Scientist: A loop phenylalanine, with arginine and aspartate side chains nearby, marks this site on a DUF1795 domain-containing protein from Planctomycetota.

The target is: MNTRHCLALVTTASVFSFAACDQAPAPKPPAPHGAATPAPAPAPAPSASATAAAPAIDPSTWKTSSSADDANTLEVAGFRAPKPASWVWTKPSVQFRTLQYAVAGDGDSTQSADFIVSVFLAGDGGPLDANIERWRSQFRVGDKPPDVIRSTKTLGPLQIELIELAGEYLSMGAVAPRADYLQLAAIVQANGRNVFFRLVGPKATVEANREAFMTLVDGIIPAN

The starting minibinder, 63 residues long, is: MNRANLTKEEKEKEKVMALKRADILFKQLQELRAKGAQKDPVYQKIMQEILEIMDFLYDIGRS

The two are predicted to dock like this:
Amino acid sequence: MNTRHCLALVTTASVFSFAACDQAPAPKPPAPHGAATPAPAPAPAPSASATAAAPAIDPSTWKTSSSADDANTLEVAGFRAPKPASWVWTKPSVQFRTLQYAVAGDGDSTQSADFIVSVFLAGDGGPLDANIERWRSQFRVGDKPPDVIRSTKTLGPLQIELIELAGEYLSMGAVAPRADYLQLAAIVQANGRNVFFRLVGPKATVEANREAFMTLVDGIIPAN
Amino acid sequence: MNRANLTKEEKEKEKVMALKRADILFKQLQELRAKGAQKDPVYQKIMQEILEIMDFLYDIGRS
């Protein structure tokens, strides 16, 4: 069986930097579709050029957690971080959703939030402000987009941008906006990669997991 | 792309169209990356469109 692939319907997307998916132009989508994986996001250009010292980033060597792995730890993009055992791995179904967990509400699965990790190589994933605005446009407060709560954190060599958005969530495929949503995000820029960590869903569920999200972010270390 | 009140068949058609569009955009992105143009505004615009498509596919797959 194909061990890595790109099964989620996954648009071909952050593919190059995602190295987990190979983008094919064939009539069939690249393999990240119904099975999660990271349709190999396109990898960066190979470093076969004259620049002998250029660091090689080889995402194929990175481990990405699955349901078979330790319930209190996640590993992704060469990072390891702590997570609650109660966050349940779900198979990624689209490109750039490299690792996902379902975060149950207070005993009610209809109040679930999603924890999502998206991995990009340096130079990919778009500018910070473009991503914040894309996320912001998915929310509203009355007739207006929400204010963005932002801060910057440095953890050793890691530079982390923290972003918070709250409001009605404007689902593109749903009949009506979802009330009282909250998104917590951390963008980690380190050593040739951009990694987005997001916890998004009903505000009560996300608030109940805010400390776990921050413990995860504060606990990010190299996987080796 | 916003799609309210789609039937199951319409959702499937939109997913197929989005996947085809994304495949085209990924190819363009890879070509620009091979030229080292990751900071080019065209590259960044394509990246954001791809990310919008990914968000759409996730949302429509859940609804």

Colleague: Every structure and effect here is a model's prediction, untested by experiment. Each candidate is compared with the parent, meaning the best binder so far.

Scientist: Take D23I with E52Q. Binder D23, in helix 1, grazes target P30, while E52, in helix 2, rests against target R134. How does binding shift, if at all?

Colleague: It isn't predicted to shift, so the parent stays. I23 has no lasting contact. Q52 keeps target R134, reaches M172 and hydrogen-bonds to Q138, but those additions bring the pair no net benefit.

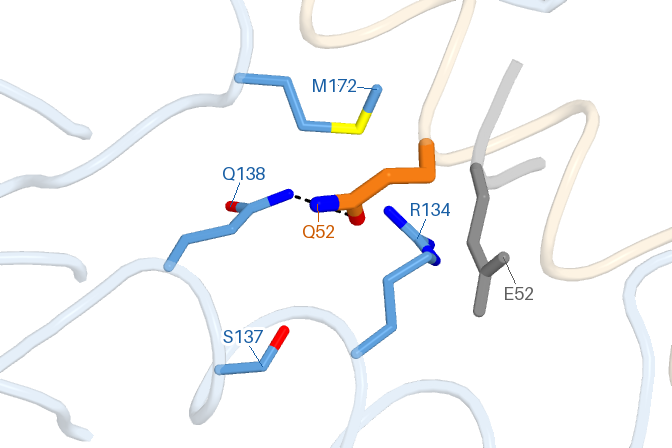
E52Q near target R134, Q138 and M172, with the old side chain gray, the new one orange and target residues blue. Each close-up shows one of several predicted models, with close polar atoms joined by dashes; the description keeps to bonds found in a majority of the models.

Scientist: Binder R33, in helix 1, touches target P44 and forms a salt bridge with D124. Might R33K bind more poorly?

Colleague: No; predicted binding is similar. Lysine loses target P44 but keeps the bridge, suggesting that either positive side chain serves.

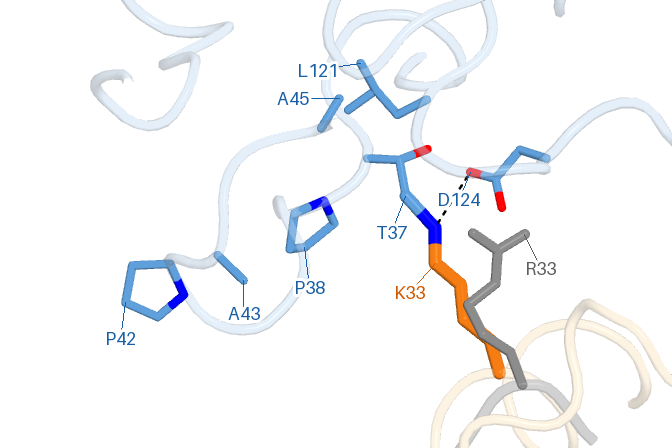
R33K with target residues including P42, L121 and D124.

Scientist: In helix 2, Y43 hydrogen-bonds to target D124 and I50 leans on target F96. What's the verdict on Y43K with I50L?

Colleague: Unfavourable, with weaker binding predicted. K43 forms a salt bridge with target D124, but L50 hardly reaches F96. Looser packing may outweigh the new charge pair, though neither mutation is isolated.

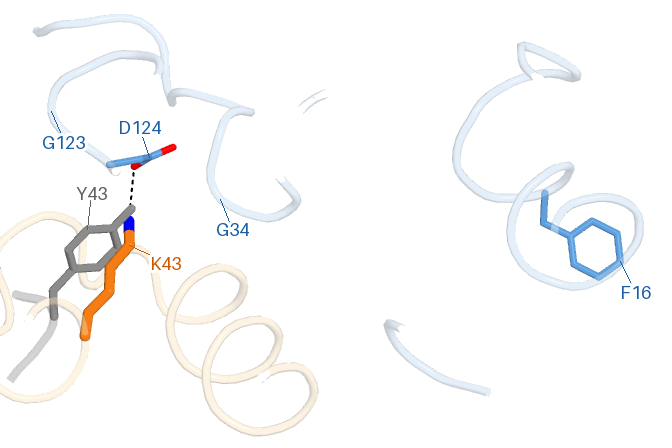
Y43K near target G123 and D124.

Scientist: Binder F26, in helix 1, lies against target Q95 and F96. Can you tell me how binding shifts with F26Q?

Colleague: Computed binding holds about level. Glutamine trades that packing for a hydrogen bond to target Q95, which may compensate.

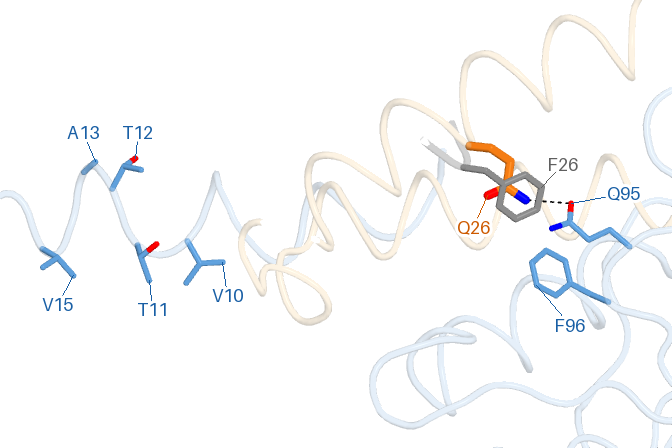
F26Q near target Q95 and F96.

Scientist: Binder M47, in helix 2, touches target D124 and G125. Might M47W be expected to bind more poorly?

Colleague: No; it is expected to bind far better, and becomes the parent. Tryptophan keeps those contacts, reaches target F96 and F120, and hydrogen-bonds to D124. Its broad ring probably fills space beside the aromatics while its NH offers a donor that methionine lacks. The pose adjusts too, bringing binder Q44 to the backbone of target G123 and binder L51 to target G125.

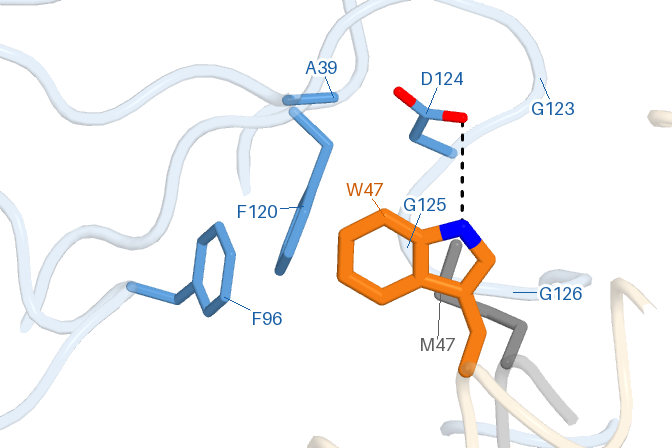
M47W among target F96, F120, D124 and G125.

Scientist: With W47 in place, what's the verdict on F26H, replacing the ring against target Q95 and F96?

Colleague: Neutral. Modelled binding is essentially unchanged. Histidine still touches target F96 and hydrogen-bonds to Q95, while binder W47 loses its hydrogen bond to target D124. These changes may offset each other.

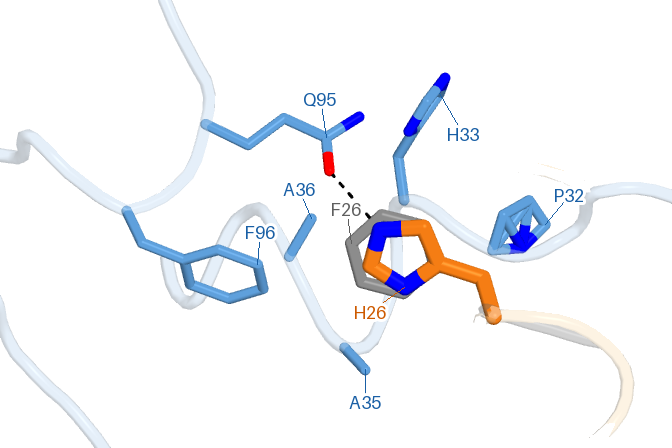
F26H near target Q95 and F96, with the old binder laid onto the new pose.

Scientist: In helix 2, E52 touches target R134, while D55 forms salt bridges with target R97 and R134 and hydrogen-bonds to Q138. How does binding shift, if at all, with E52V plus D55Y?

Colleague: It shifts sharply downward in the prediction. The candidate cannot be placed reliably, so its contacts are unknown. Removing both acids beside the target's arginines, while adding tyrosine's bulk, is a plausible cause, but I can't separate the mutations.

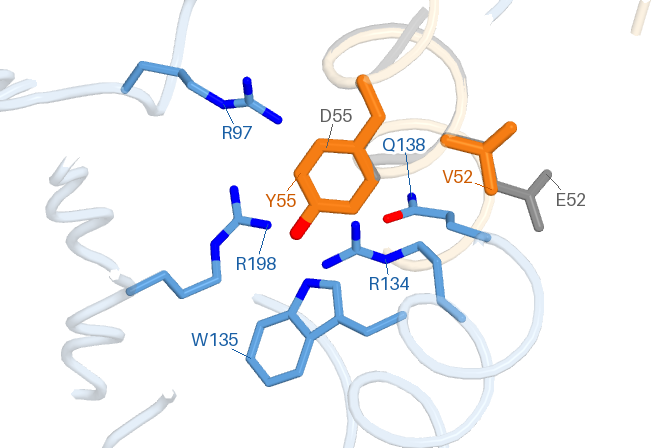
D55Y and E52V near target R97, R134 and Q138, with the candidate laid onto the parent's pose.

Scientist: Binder R3, in the opening loop, brushes target M172 and G173, and D59, in helix 2, hydrogen-bonds to target Y169. Might R3Y with D59E bind more poorly?

Colleague: No; better binding is predicted, and both mutations join W47 in the parent. Y3 settles against target G173. E59 hydrogen-bonds to target S171, lies along M172, G173 and A174, and forms a salt bridge with R178. Glutamate's extra reach may suit this loop, although the gain belongs to the pair.

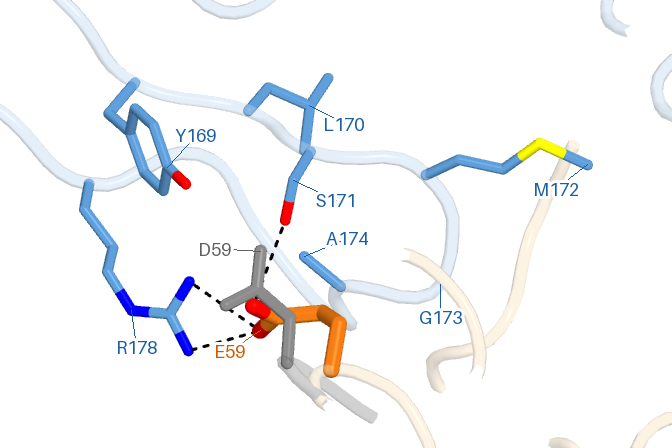
D59E beside target Y169, S171, M172 and R178.

Scientist: Binder F26 still meets target Q95 and F96. What's the verdict on F26L?

Colleague: Neutral, with predicted binding about the same. Leucine retains only target F96, so an aromatic ring seems optional here.

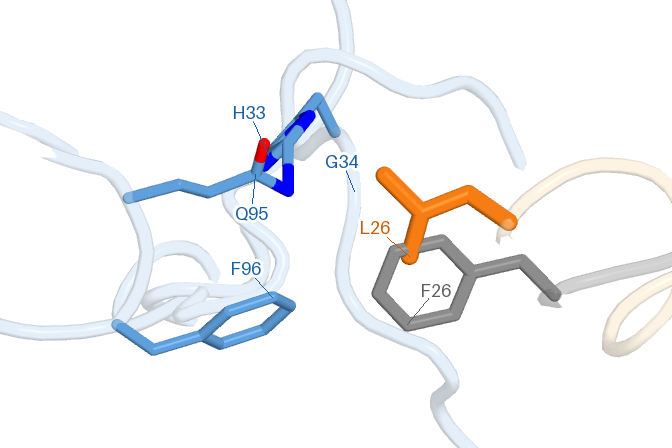
F26L beside target Q95 and F96.

Scientist: Binder Y43 hydrogen-bonds to target D124, and L51, midway along helix 2, nestles among target F96, F120, G125 and R134. Does binding shift with Y43Q plus L51F?

Colleague: It is predicted to shift downward. Q43 loses the hydrogen bond and only skims target G123. F51 keeps leucine's neighbours, but the binder adopts a different pose. The lost bond, the larger ring or both could be responsible.

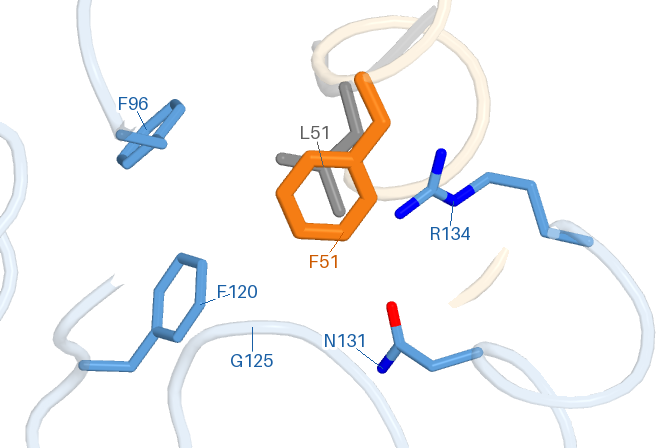
L51F among target F96, F120 and R134, with the old binder laid onto the new pose.

Scientist: Binder D23 has no stable target contact in this parent. Might D23I alone bind more poorly?

Colleague: No; similar binding is expected. Isoleucine finds no partner either, probably because this position lies outside the working interface.

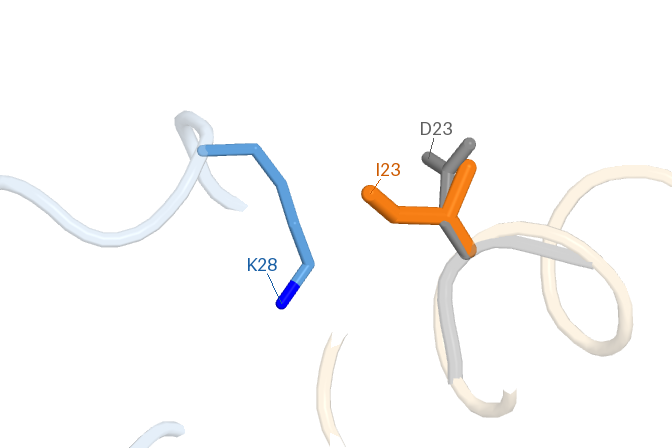
D23I near target K28, with the old binder laid onto the new pose.

Scientist: In helix 1, L19 now lacks a consistent contact, while R33 pairs with target D124. What's the verdict on L19R with R33K?

Colleague: Neutral. Computed binding hardly changes. R19 stays unengaged and K33 preserves the salt bridge, so the interface chemistry appears largely conserved.

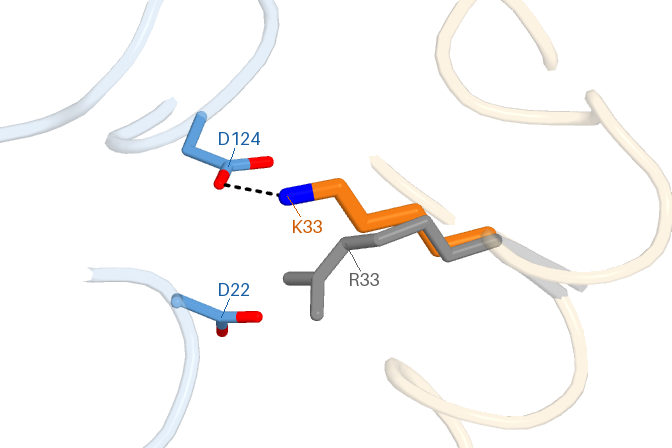
R33K near target D22 and D124, with the old binder laid onto the new pose.

Scientist: Binder Y58, late in helix 2, contacts target V94 and R97 and hydrogen-bonds to D114. Could you tell me how binding shifts with Y58V?

Colleague: No real shift is predicted. Valine keeps the packing without the hydrogen bond, which suggests that bond contributes little.

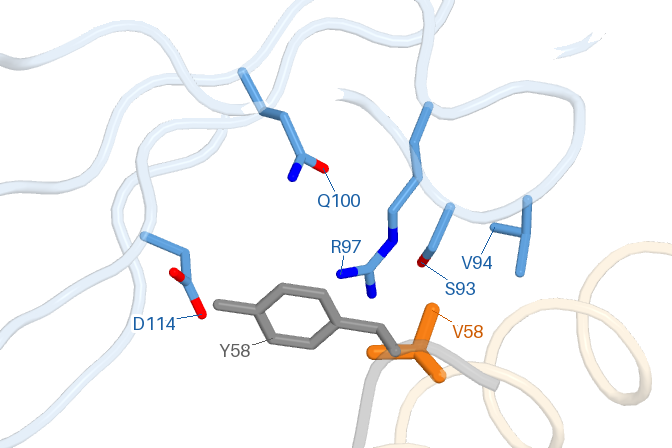
Y58V near target V94, R97 and D114.

Scientist: Binder W47 touches target F96, F120, D124 and G125, with a hydrogen bond to D124. Might W47M bind more poorly?

Colleague: Yes, much poorer binding is expected. Methionine still touches target D124 and G125 but loses the aromatics and the hydrogen bond, and binder L51 leaves target G125. This reversal supports tryptophan as an anchor.

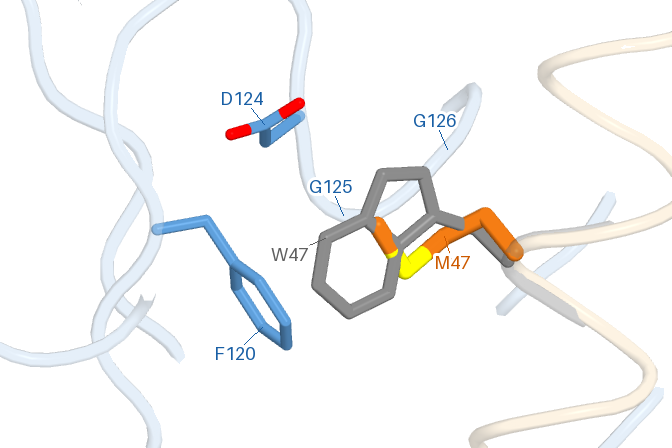
W47M near target F120, D124 and G125, with the old binder laid onto the new pose.

Scientist: Binder E52 still rests against target R134. What's the verdict on E52Q alone?

Colleague: Neutral, with predicted binding much as before. Glutamine lies against the same arginine, so the charge seems dispensable while binder D55 remains.

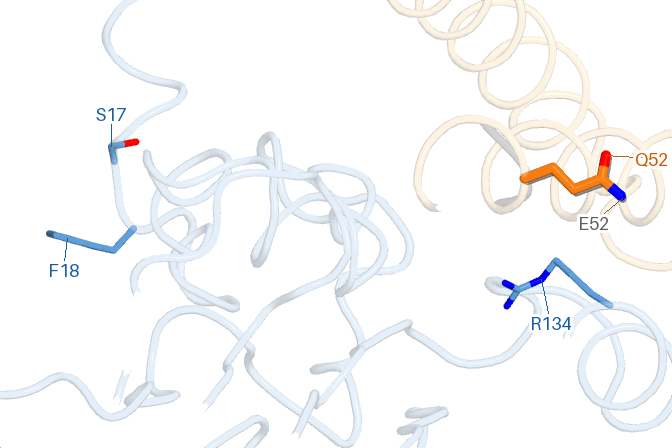
E52Q with target S17, F18 and R134.

Scientist: W47G removes the binder ring that spans target F96, F120, D124 and G125. How does binding shift, if at all?

Colleague: Predicted binding falls steeply. Glycine holds no persistent contact, and the binder sits differently. It probably leaves the space empty, and may also loosen helix 2.

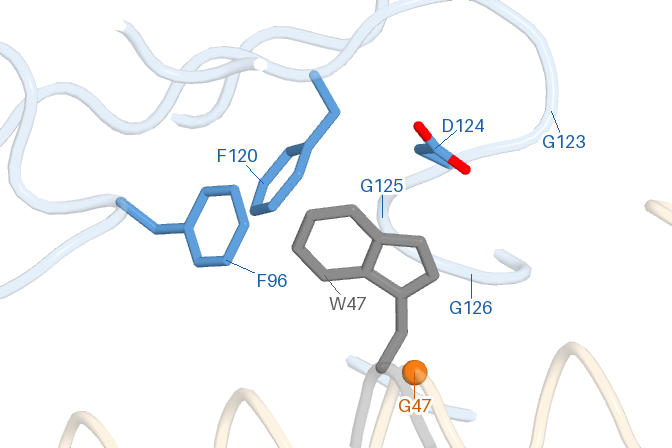
W47G among target F96, F120, D124 and G125.

Scientist: Binder N5, in the opening loop, and K27, in helix 1, have no regular target partners. Might N5T with K27A bind more poorly?

Colleague: No; modelled binding is similar. Neither replacement engages the target, which probably explains it.

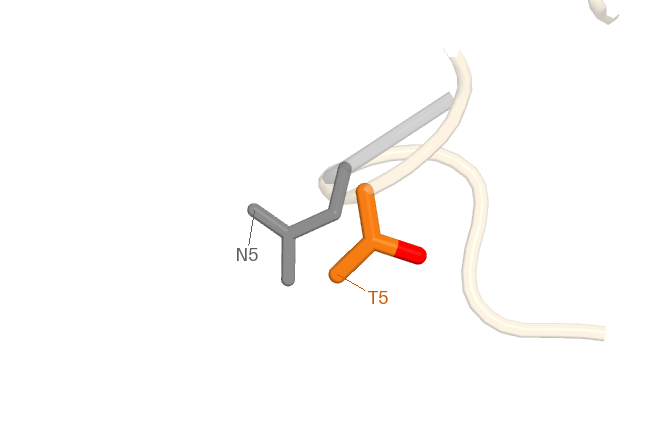
N5T, with the old binder laid onto the new pose and no target residue close enough to draw.

Scientist: Which design comes out best overall?

Colleague: The one carrying R3Y, M47W and D59E. It has a confidently modelled interface and is predicted to bind far better than the start.

Its sequence is: MNYANLTKEEKEKEKVMALKRADILFKQLQELRAKGAQKDPVYQKIWQEILEIMDFLYEIGRS

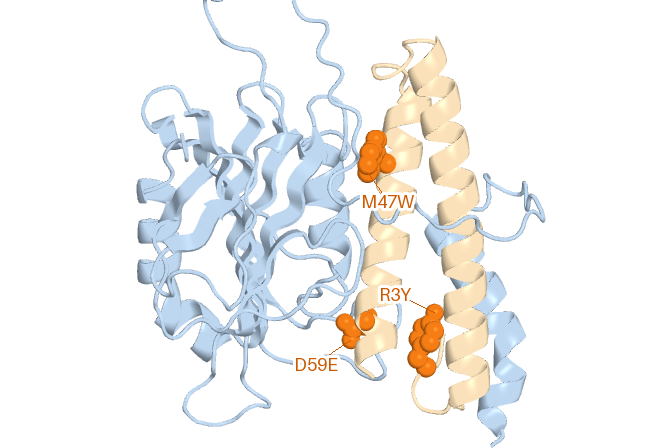
The final complex, with the target pale blue, the binder pale orange and the R3Y, M47W and D59E side chains as orange spheres.

Scientist: So what does this target want from a binder?

Colleague: The predictions favour an interface carried by helix 2. Above all, they favour tryptophan at binder position 47, lying against target F96 and F120 and hydrogen-bonding to D124. Around it, they support keeping binder Y43 for its hydrogen bond and aliphatic I50 and L51 for packing, though that evidence comes from paired mutations.

Farther along, they favour acids facing the target's arginines: binder D55 for R97 and R134, and binder E59 for R178, the latter alongside Y3 in the binder's opening loop. Binder positions 26 and 58 are more tolerant, 33 accepts arginine or lysine, and 52 accepts glutamine.

They argue against shrinking binder W47, replacing E52 and D55 together with valine and tyrosine, or changing Y43 together with I50 or L51. Mutations at positions without a target partner show no predicted gain.